Side-chain replacements in a nanobody designed against a Myxococcales four-helix bundle protein

The starting design was a 122-residue nanobody (VHH) modelled against a four-helix bundle protein from a Myxococcales bacterium. All structures and binding effects described here were computed, and none was measured.

Target sequence, possibly one domain of the protein: MSLRIQTTALEVISLLRPLMPRLRRFDSSLANQIARSASSVALNIGEGEHSSGGTRRQRYLSAAGSANETCSALKVALAWGYLQRQDCEVLFQRLDHILAVLWKLTRTA

Starting binder, numbered sequentially along the chain: QVQLQESGGGLVQPGGSLRLSCSASGSKKIFNMMGWYRQALGKQRELVANINSKGYTNYIDSVKGRFTISRDNAKNMVYLQMNSLKPEDTAVYFCNAKNAPGSNPALIEQYWGQGTQVTVSS

This is the structural model for those sequences.
């Protein structure tokens, strides 16, 4: 059902992986925040897949919150110059896709 | 009042070298991040290189091995040594400095210089 967005969430982690050494050298706190929030997207999607009703909806809302946090932290990294726009273009596209699907899954019962 | 002033731009042949300098006045604080950005005609401004207060550096792939960023914290200066210049390096180069007021790293004060033209042509 939403297995495809869990795959997309794992792809986000894969895209982040080569950026993490540079982020950690510049700002380890921000780097850790990005790693945790990106992992939380995938974990909450996975838990939602094994739940139903209101519990499933709650997990998907948490995944959306974590995806928004990941986007915000990446924007902070861009503002500091730790990353460039082209480092993040595909990341933002994938996170926006995840958010759009999660919005559809949580808007109505 | 923080002011950034670039120097060292000019016209150079392909394969040549230039050294850009940027001085920061109006602040005695060491900036958390200093760097060089460039904007070619008709394109968006892009990072070239930056360097934090501890000396850690980052470069875009197209300049790695050719450009070297350095800073002198005591003089509030940042430098860009540009070797093996190519026509693709033609742009206005801007000095940038960033600092966070207080303890919130998401609050960023940044300052820009006016830019210095670098032209690489035969």
């Amino acid at each position: 059902m939403s297995l495809r967005i869990q795959t997309t969430a794992l792809e986000v982690i894969s895209l982040l992986r080569p950026l993490m050494p540079r982020l950690r050298r510049f700002d380890s706190s921000l780097a850790n925040q990005i790693a945790r929030s990106a992992s939380s997207v995938a974990l909450n999607i996975g838990e939602g897949e094994h739940s139903s009703g209101g519990t499933r909806r709650q997990r998907y809302l948490s995944a959306a919150g974590s995806a928004n946090e990941t986007c915000s932290a990446l924007k902070v990294a861009l503002a500091w110059g730790y990353l460039q726009r082209q480092d993040c273009e595909v990341l933002f596209q994938r996170l926006d896709h995840i958010l759009a699907v999660l919005w559809k899954l949580t808007r109505t019962a | 009042q923080v002011q950034l002033q670039e120097s060292g731009g000019g016209l150079v042949q392909p394969g040549g070298s230039l050294r850009l300098s940027c001085s920061a006045s109006g602040s005695k604080k060491i900036f958390n991040m200093m760097g060089w950005y460039r904007q070619a005609l008709g394109k968006q401004r892009e990072l070239v290189a930056n360097i934090n207060s501890k000396g850690y550096t980052n470069y875009i792939d197209s300049v790695k091995g050719r450009f070297t960023i350095s800073r002198d914290n005591a003089k509030n200066m940042v430098y860009l040594q540009m070797n093996s210049l190519k026509p693709e390096d033609t742009a206005v180069y801007f000095c940038n400095a960033k600092n966070a007021p207080g303890s919130n790293p998401a609050l960023i004060e940044q300052y820009w210089g006016q830019g210095t033209q670098v032209t690489v042509s035969s």

The binder sat across two stretches of the target. On one, CDR2 residues Asn52, Tyr56 and Asn58 covered the target's helical Arg22, Arg25 and Phe26, with Asn58 hydrogen-bonded to Arg22. On the other, binder residues Asn32 (CDR1) and Lys98, Ala100 and Ile108 (CDR3) surrounded the target's Trp80. Binder Met33 bridged the two, touching target Phe26 and Tyr82. In the loop after Trp80, the target's Gly81 backbone formed a hydrogen bond with binder Asn50, and its Gln84 met framework Leu47. Each trial modified the best design so far, termed the current lead, and was compared with it.

Trial 1. The replacement N99H altered a CDR3 residue that only grazed the target's Trp80. The net result was improved predicted binding, and this variant became the current lead. His99 was just as peripheral to Trp80, so the contacts did not explain the gain.

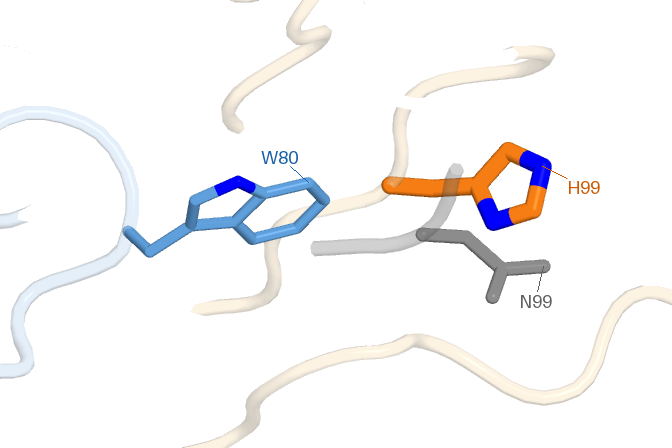
N99H beside target Trp80, with the old side chain gray, the new one orange and target residues blue. Here and below, any dashes link polar atoms that lie close in one sampled model; the text goes by what most predictions agree on, which may be fewer bonds.

Trial 2. N58P changed a CDR2 residue that rested against the target's Arg22 and Phe26. The variant was predicted to bind far more loosely and was discarded. It could not be placed reliably on the target. Proline removes both the side-chain amide and the backbone NH, and may have distorted this strand.

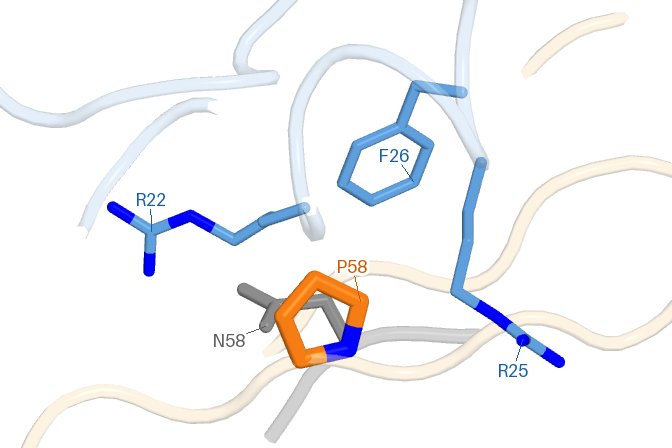
N58P with target Arg22, Arg25 and Phe26.

Trial 3. N50Y and Y56I were combined in CDR2, where Asn50 bonded to the backbone of target Gly81 and Tyr56 lay along target Arg25. The pair greatly weakened the predicted interaction and was not kept. No dependable binding mode emerged. A bulky tyrosine may not fit where a small amide reaches the target's main chain, although neither replacement was tested alone.

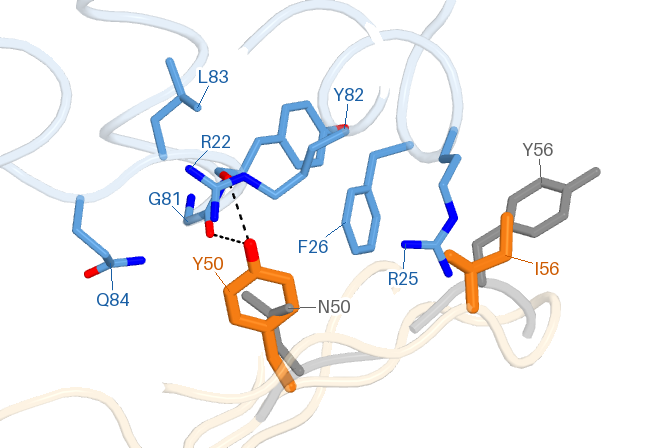
N50Y and Y56I with target Arg22, Arg25, Phe26 and Gly81 to Gln84.

Trial 4. N32G and P105D replaced a CDR1 residue touching target Trp80 and a CDR3 residue that, in the current lead, touched target Val76. After these replacements the binder was expected to bind much more loosely, and the lead stood. The docking was uncertain. Stripping a side chain from beside tryptophan or bringing a charge up to valine could each have been costly.

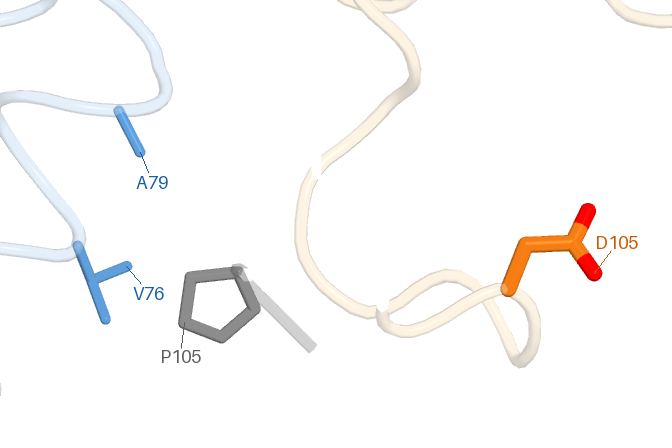
P105D near target Val76 and Ala79, with the variant laid onto the earlier design's pose.

Trial 5. N32L placed a hydrophobic side chain of similar size where Asn32 met the target's Trp80. The modelled complex was less stable, and the replacement was dropped. Leu32 still contacted the ring, which suggested that this position benefits from a polar group more than from extra hydrophobicity.

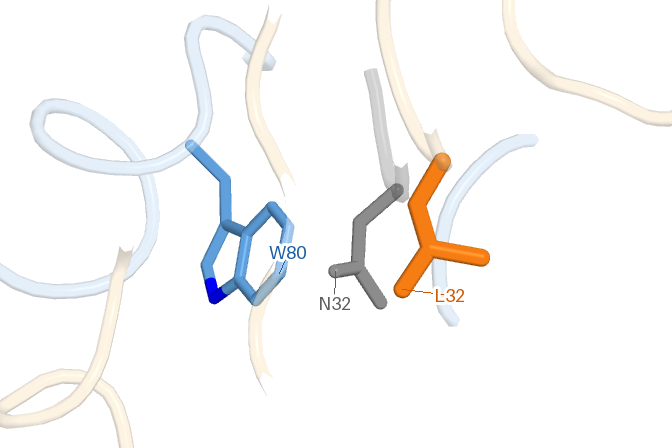
N32L beside target Trp80.

Trial 6. N52S shortened the CDR2 residue lying against target Phe26, while P105L replaced the proline next to target Val76. Predicted affinity fell sharply, leaving the lead unchanged. With no trustworthy model of the complex, the loss could not be divided between reduced cover for Phe26 and an altered CDR3 conformation.

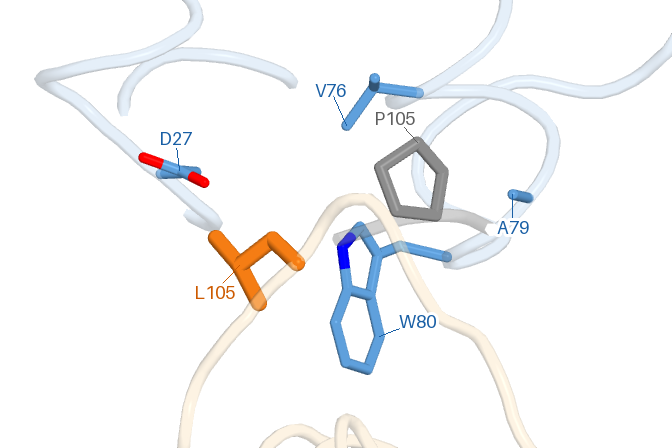
P105L near target Asp27, Val76, Ala79 and Trp80, with the variant laid onto the earlier design's pose.

Trial 7. N52R alone put a long, positively charged side chain at the binder's contact with target Phe26. The result was far poorer predicted binding, and it was set aside. The binder again lacked a well-defined position. Arginine may have been too large for the space, and the target's nearby Arg25 could have repelled it.

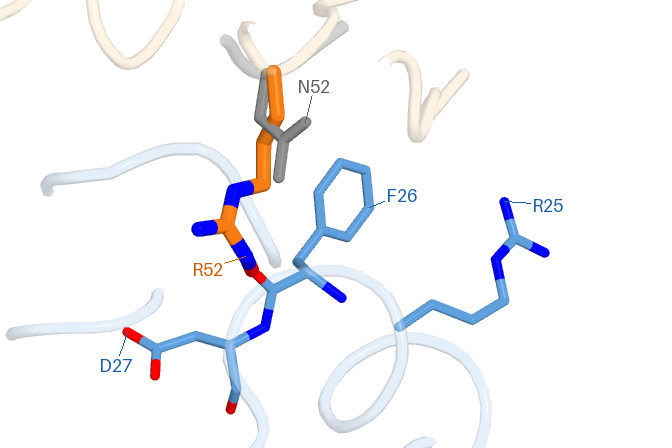
N52R with target Arg25, Phe26 and Asp27.

Trial 8. M33W and N58W introduced tryptophans at two binder positions touching target Phe26; Met33 also met Tyr82, and Asn58 met Arg22. This variant was predicted to bind far less tightly and was not retained. No convincing complex was obtained, possibly because the large rings overfilled the space around Phe26.

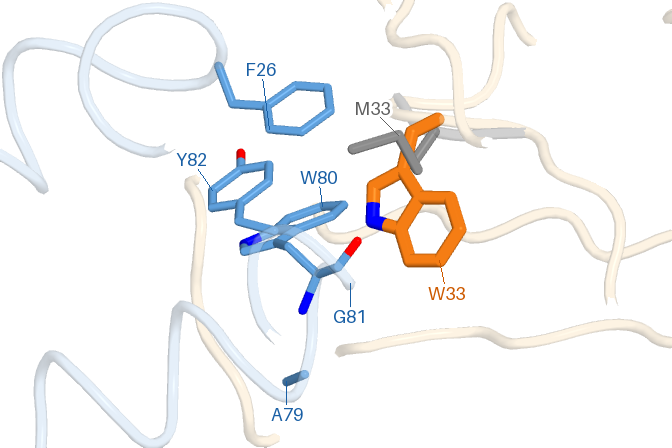
M33W among target Phe26, Ala79, Trp80, Gly81 and Tyr82, with the variant laid onto the earlier design's pose.

Trial 9. I30P and N32E both fell in CDR1, where Ile30 had no consistent contact with the target and Asn32 touched its Trp80. Together they left the predicted interaction about the same, so the lead was kept. Pro30 remained out of steady contact and Glu32 stayed against the ring. Either both were neutral or their effects offset each other.

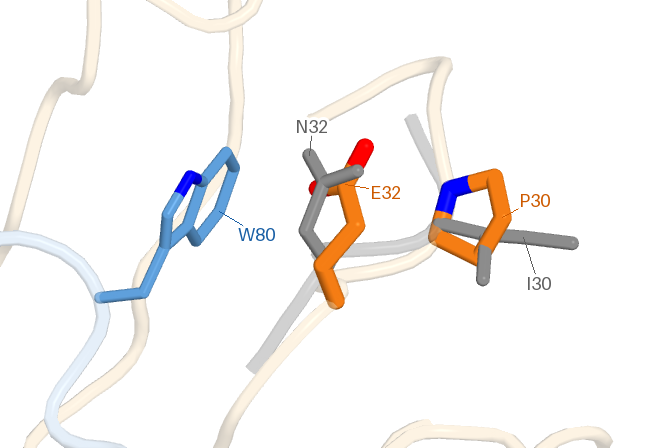
N32E and I30P, shown with target Trp80.

Trial 10. N32E, at the contact with target Trp80, was next paired with T57S, at a CDR2 residue that brushed target Arg25 and Phe26. The binder was then expected to bind more tightly, and both replacements entered the current lead. Glu32 and Ser57 kept their predecessors' contacts, while binder Pro105 lost its close contact with target Val76. Glutamate suited the apparent preference for polarity at position 32, but the contacts did not account for the gain, and neither replacement could be credited alone.

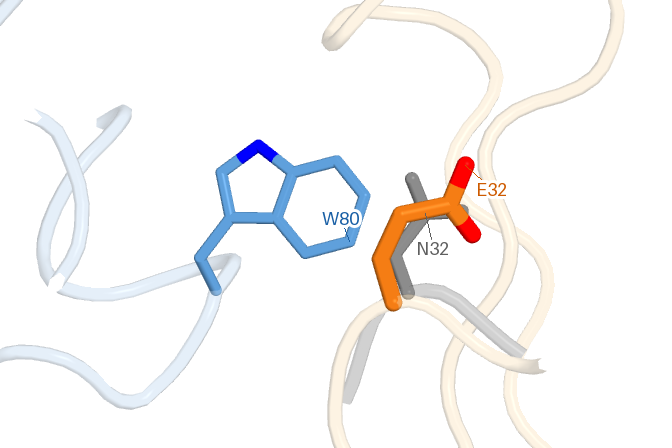
N32E beside target Trp80.

Trial 11. Y56A removed the CDR2 ring lying along target Arg25, and P105R replaced a proline now only skimming target Val76 and Trp80. The modelled complex was more stable, and the pair was carried forward. Arg105 formed a salt bridge with the target's Asp27, hydrogen-bonded to its Tyr82, and lay against its Trp80 with a backbone hydrogen bond. Ala56 still reached Arg25, and binder Asn52 gained a hydrogen bond to the backbone of target Phe26. Arginine's reach and charge offered a plausible explanation, though the smaller residue at 56 may also have let CDR2 settle closer.

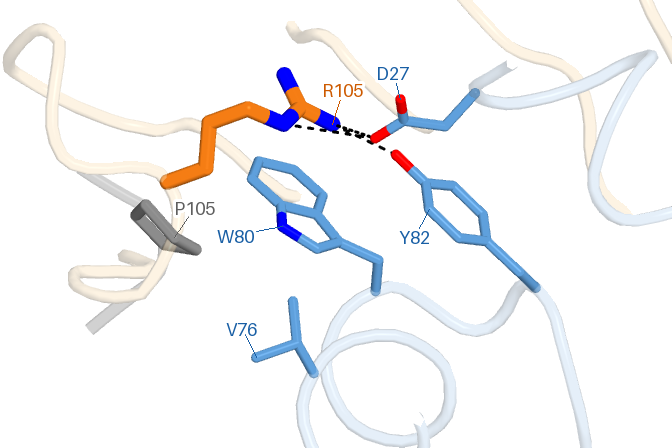
P105R with target Asp27, Val76, Trp80 and Tyr82.

Trial 12. H99Q, A100S and I108V altered CDR3 around the target's Trp80, which His99 grazed, Ala100 contacted, and Ile108 touched along with Ala79. Predicted affinity rose, and all three joined the current lead. The new residues kept the same partners, and binder Lys98 gained a hydrogen bond to the backbone of target Ala79. The shorter valine may have made room for it, but the individual effects were not separated.

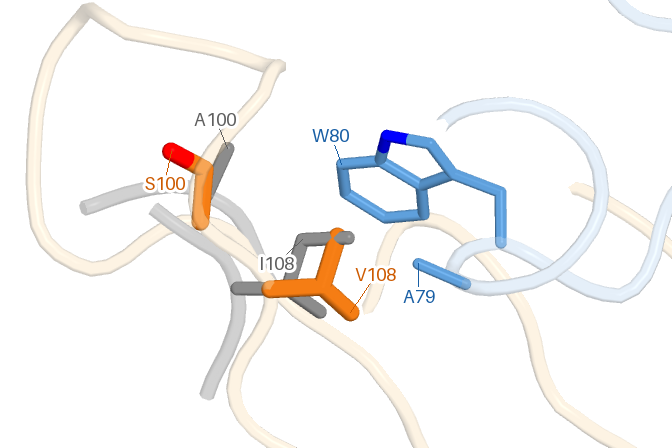
I108V and A100S with target Ala79 and Trp80.

Trial 13. Q99L, R105G and V108I changed the binder's glutamine at the edge of target Trp80, the arginine linking target Asp27, Trp80 and Tyr82, and the valine against Ala79 and Trp80. The overall effect was much poorer predicted binding, and the lead was retained. Gly105 made no lasting contact, and the Lys98 bond to Ala79 disappeared, although Leu99 and Ile108 kept their positions' partners. Losing the arginine's network was the likeliest main cause, though it was not isolated.

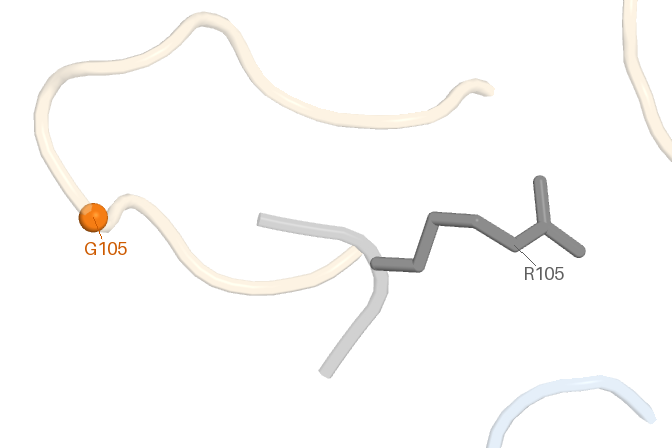
R105G, with the old binder laid onto the new pose and no target residue close enough to be drawn.

Trial 14. N58S shortened the CDR2 side chain resting on target Arg22 and Phe26. This binder was predicted to hold the target more loosely and was not adopted. Ser58 touched Phe26 but no longer Arg22, and binder Lys98 exchanged its hydrogen bond to target Ala79 for simple contact. Serine was probably too short to span what asparagine had covered.

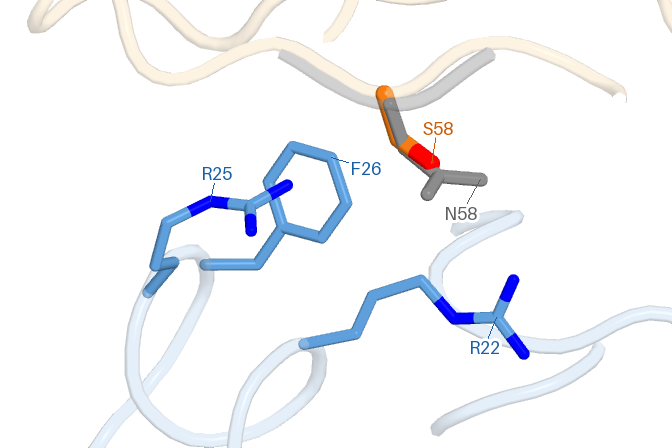
N58S with target Arg22, Arg25 and Phe26.

Trial 15. M33F replaced the methionine against target Phe26 and Tyr82, and S57R the serine at the fringe of target Arg25 and Phe26. The pair markedly weakened the predicted interaction and was rejected. Phe33 extended its contacts to target Trp80 and Gly81, Arg57 stayed marginal, and binder Lys98 lost its bond to Ala79. Wider contact thus did not mean a better fit: the rigid ring may have wedged the surfaces apart, or Arg57 may have been repelled by Arg25.

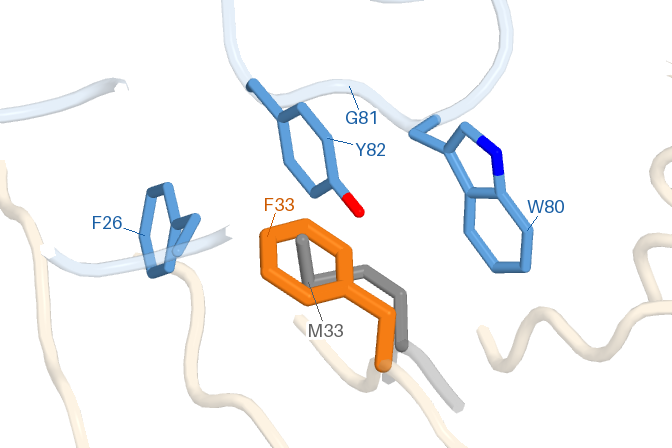
M33F among target Phe26, Trp80, Gly81 and Tyr82.

Trial 16. E32I, N50R and N52L replaced the glutamate against target Trp80 and the asparagines bonded to the backbones of target Gly81 and Phe26. The binder was expected to bind far more loosely, and the lead stood. No credible arrangement on the target was found. Removing both backbone-binding amides was a likely cause, perhaps compounded by a hydrophobic residue at position 32.

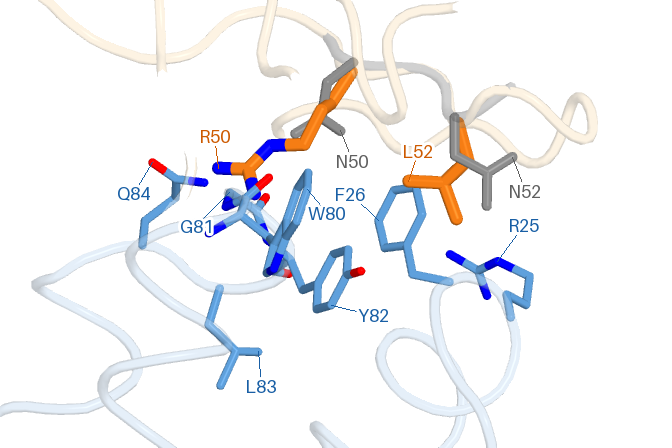
N50R and N52L near target Arg25, Phe26 and Trp80 to Gln84, with the variant laid onto the earlier design's pose.

The best design overall came from trial 12 and differed from the start by N32E, Y56A, T57S, N99Q, A100S, P105R and I108V. It was predicted to bind far better than the starting design, with a confidently modelled interface.

Final sequence: QVQLQESGGGLVQPGGSLRLSCSASGSKKIFEMMGWYRQALGKQRELVANINSKGASNYIDSVKGRFTISRDNAKNMVYLQMNSLKPEDTAVYFCNAKQSPGSNRALVEQYWGQGTQVTVSS

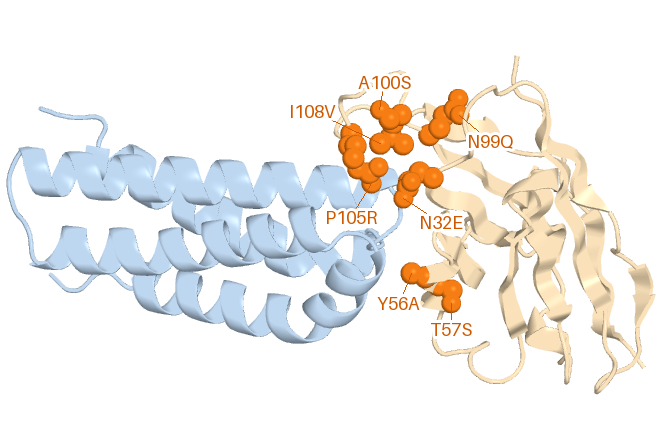
The whole final complex, with the target pale blue, the binder pale orange and side chains that differ from the start as orange spheres.

The predictions favored a binder that enclosed the target's Phe26 and Trp80 with modest side chains and hydrogen-bonded to the neighboring backbone. Around Trp80, this meant a polar residue at binder position 32, Lys98 reaching the Ala79 backbone, and compact Ser100 and Val108. Around Phe26, it meant flexible Met33 and asparagines at 52 and 58, with alanine sufficient at 56. Asn50 and Leu47 held the target's Gly81 and Gln84. A long cationic side chain at 105 connected the two regions through Asp27, Trp80 and Tyr82.

The clearest replacements to avoid, each tested alone, were leucine at 32, arginine at 52, and proline or serine at 58. On evidence from combined replacements only, the predictions also disfavored aromatic rings at 33, bulky residues at 50, arginine at 57 and loss of the arginine at 105.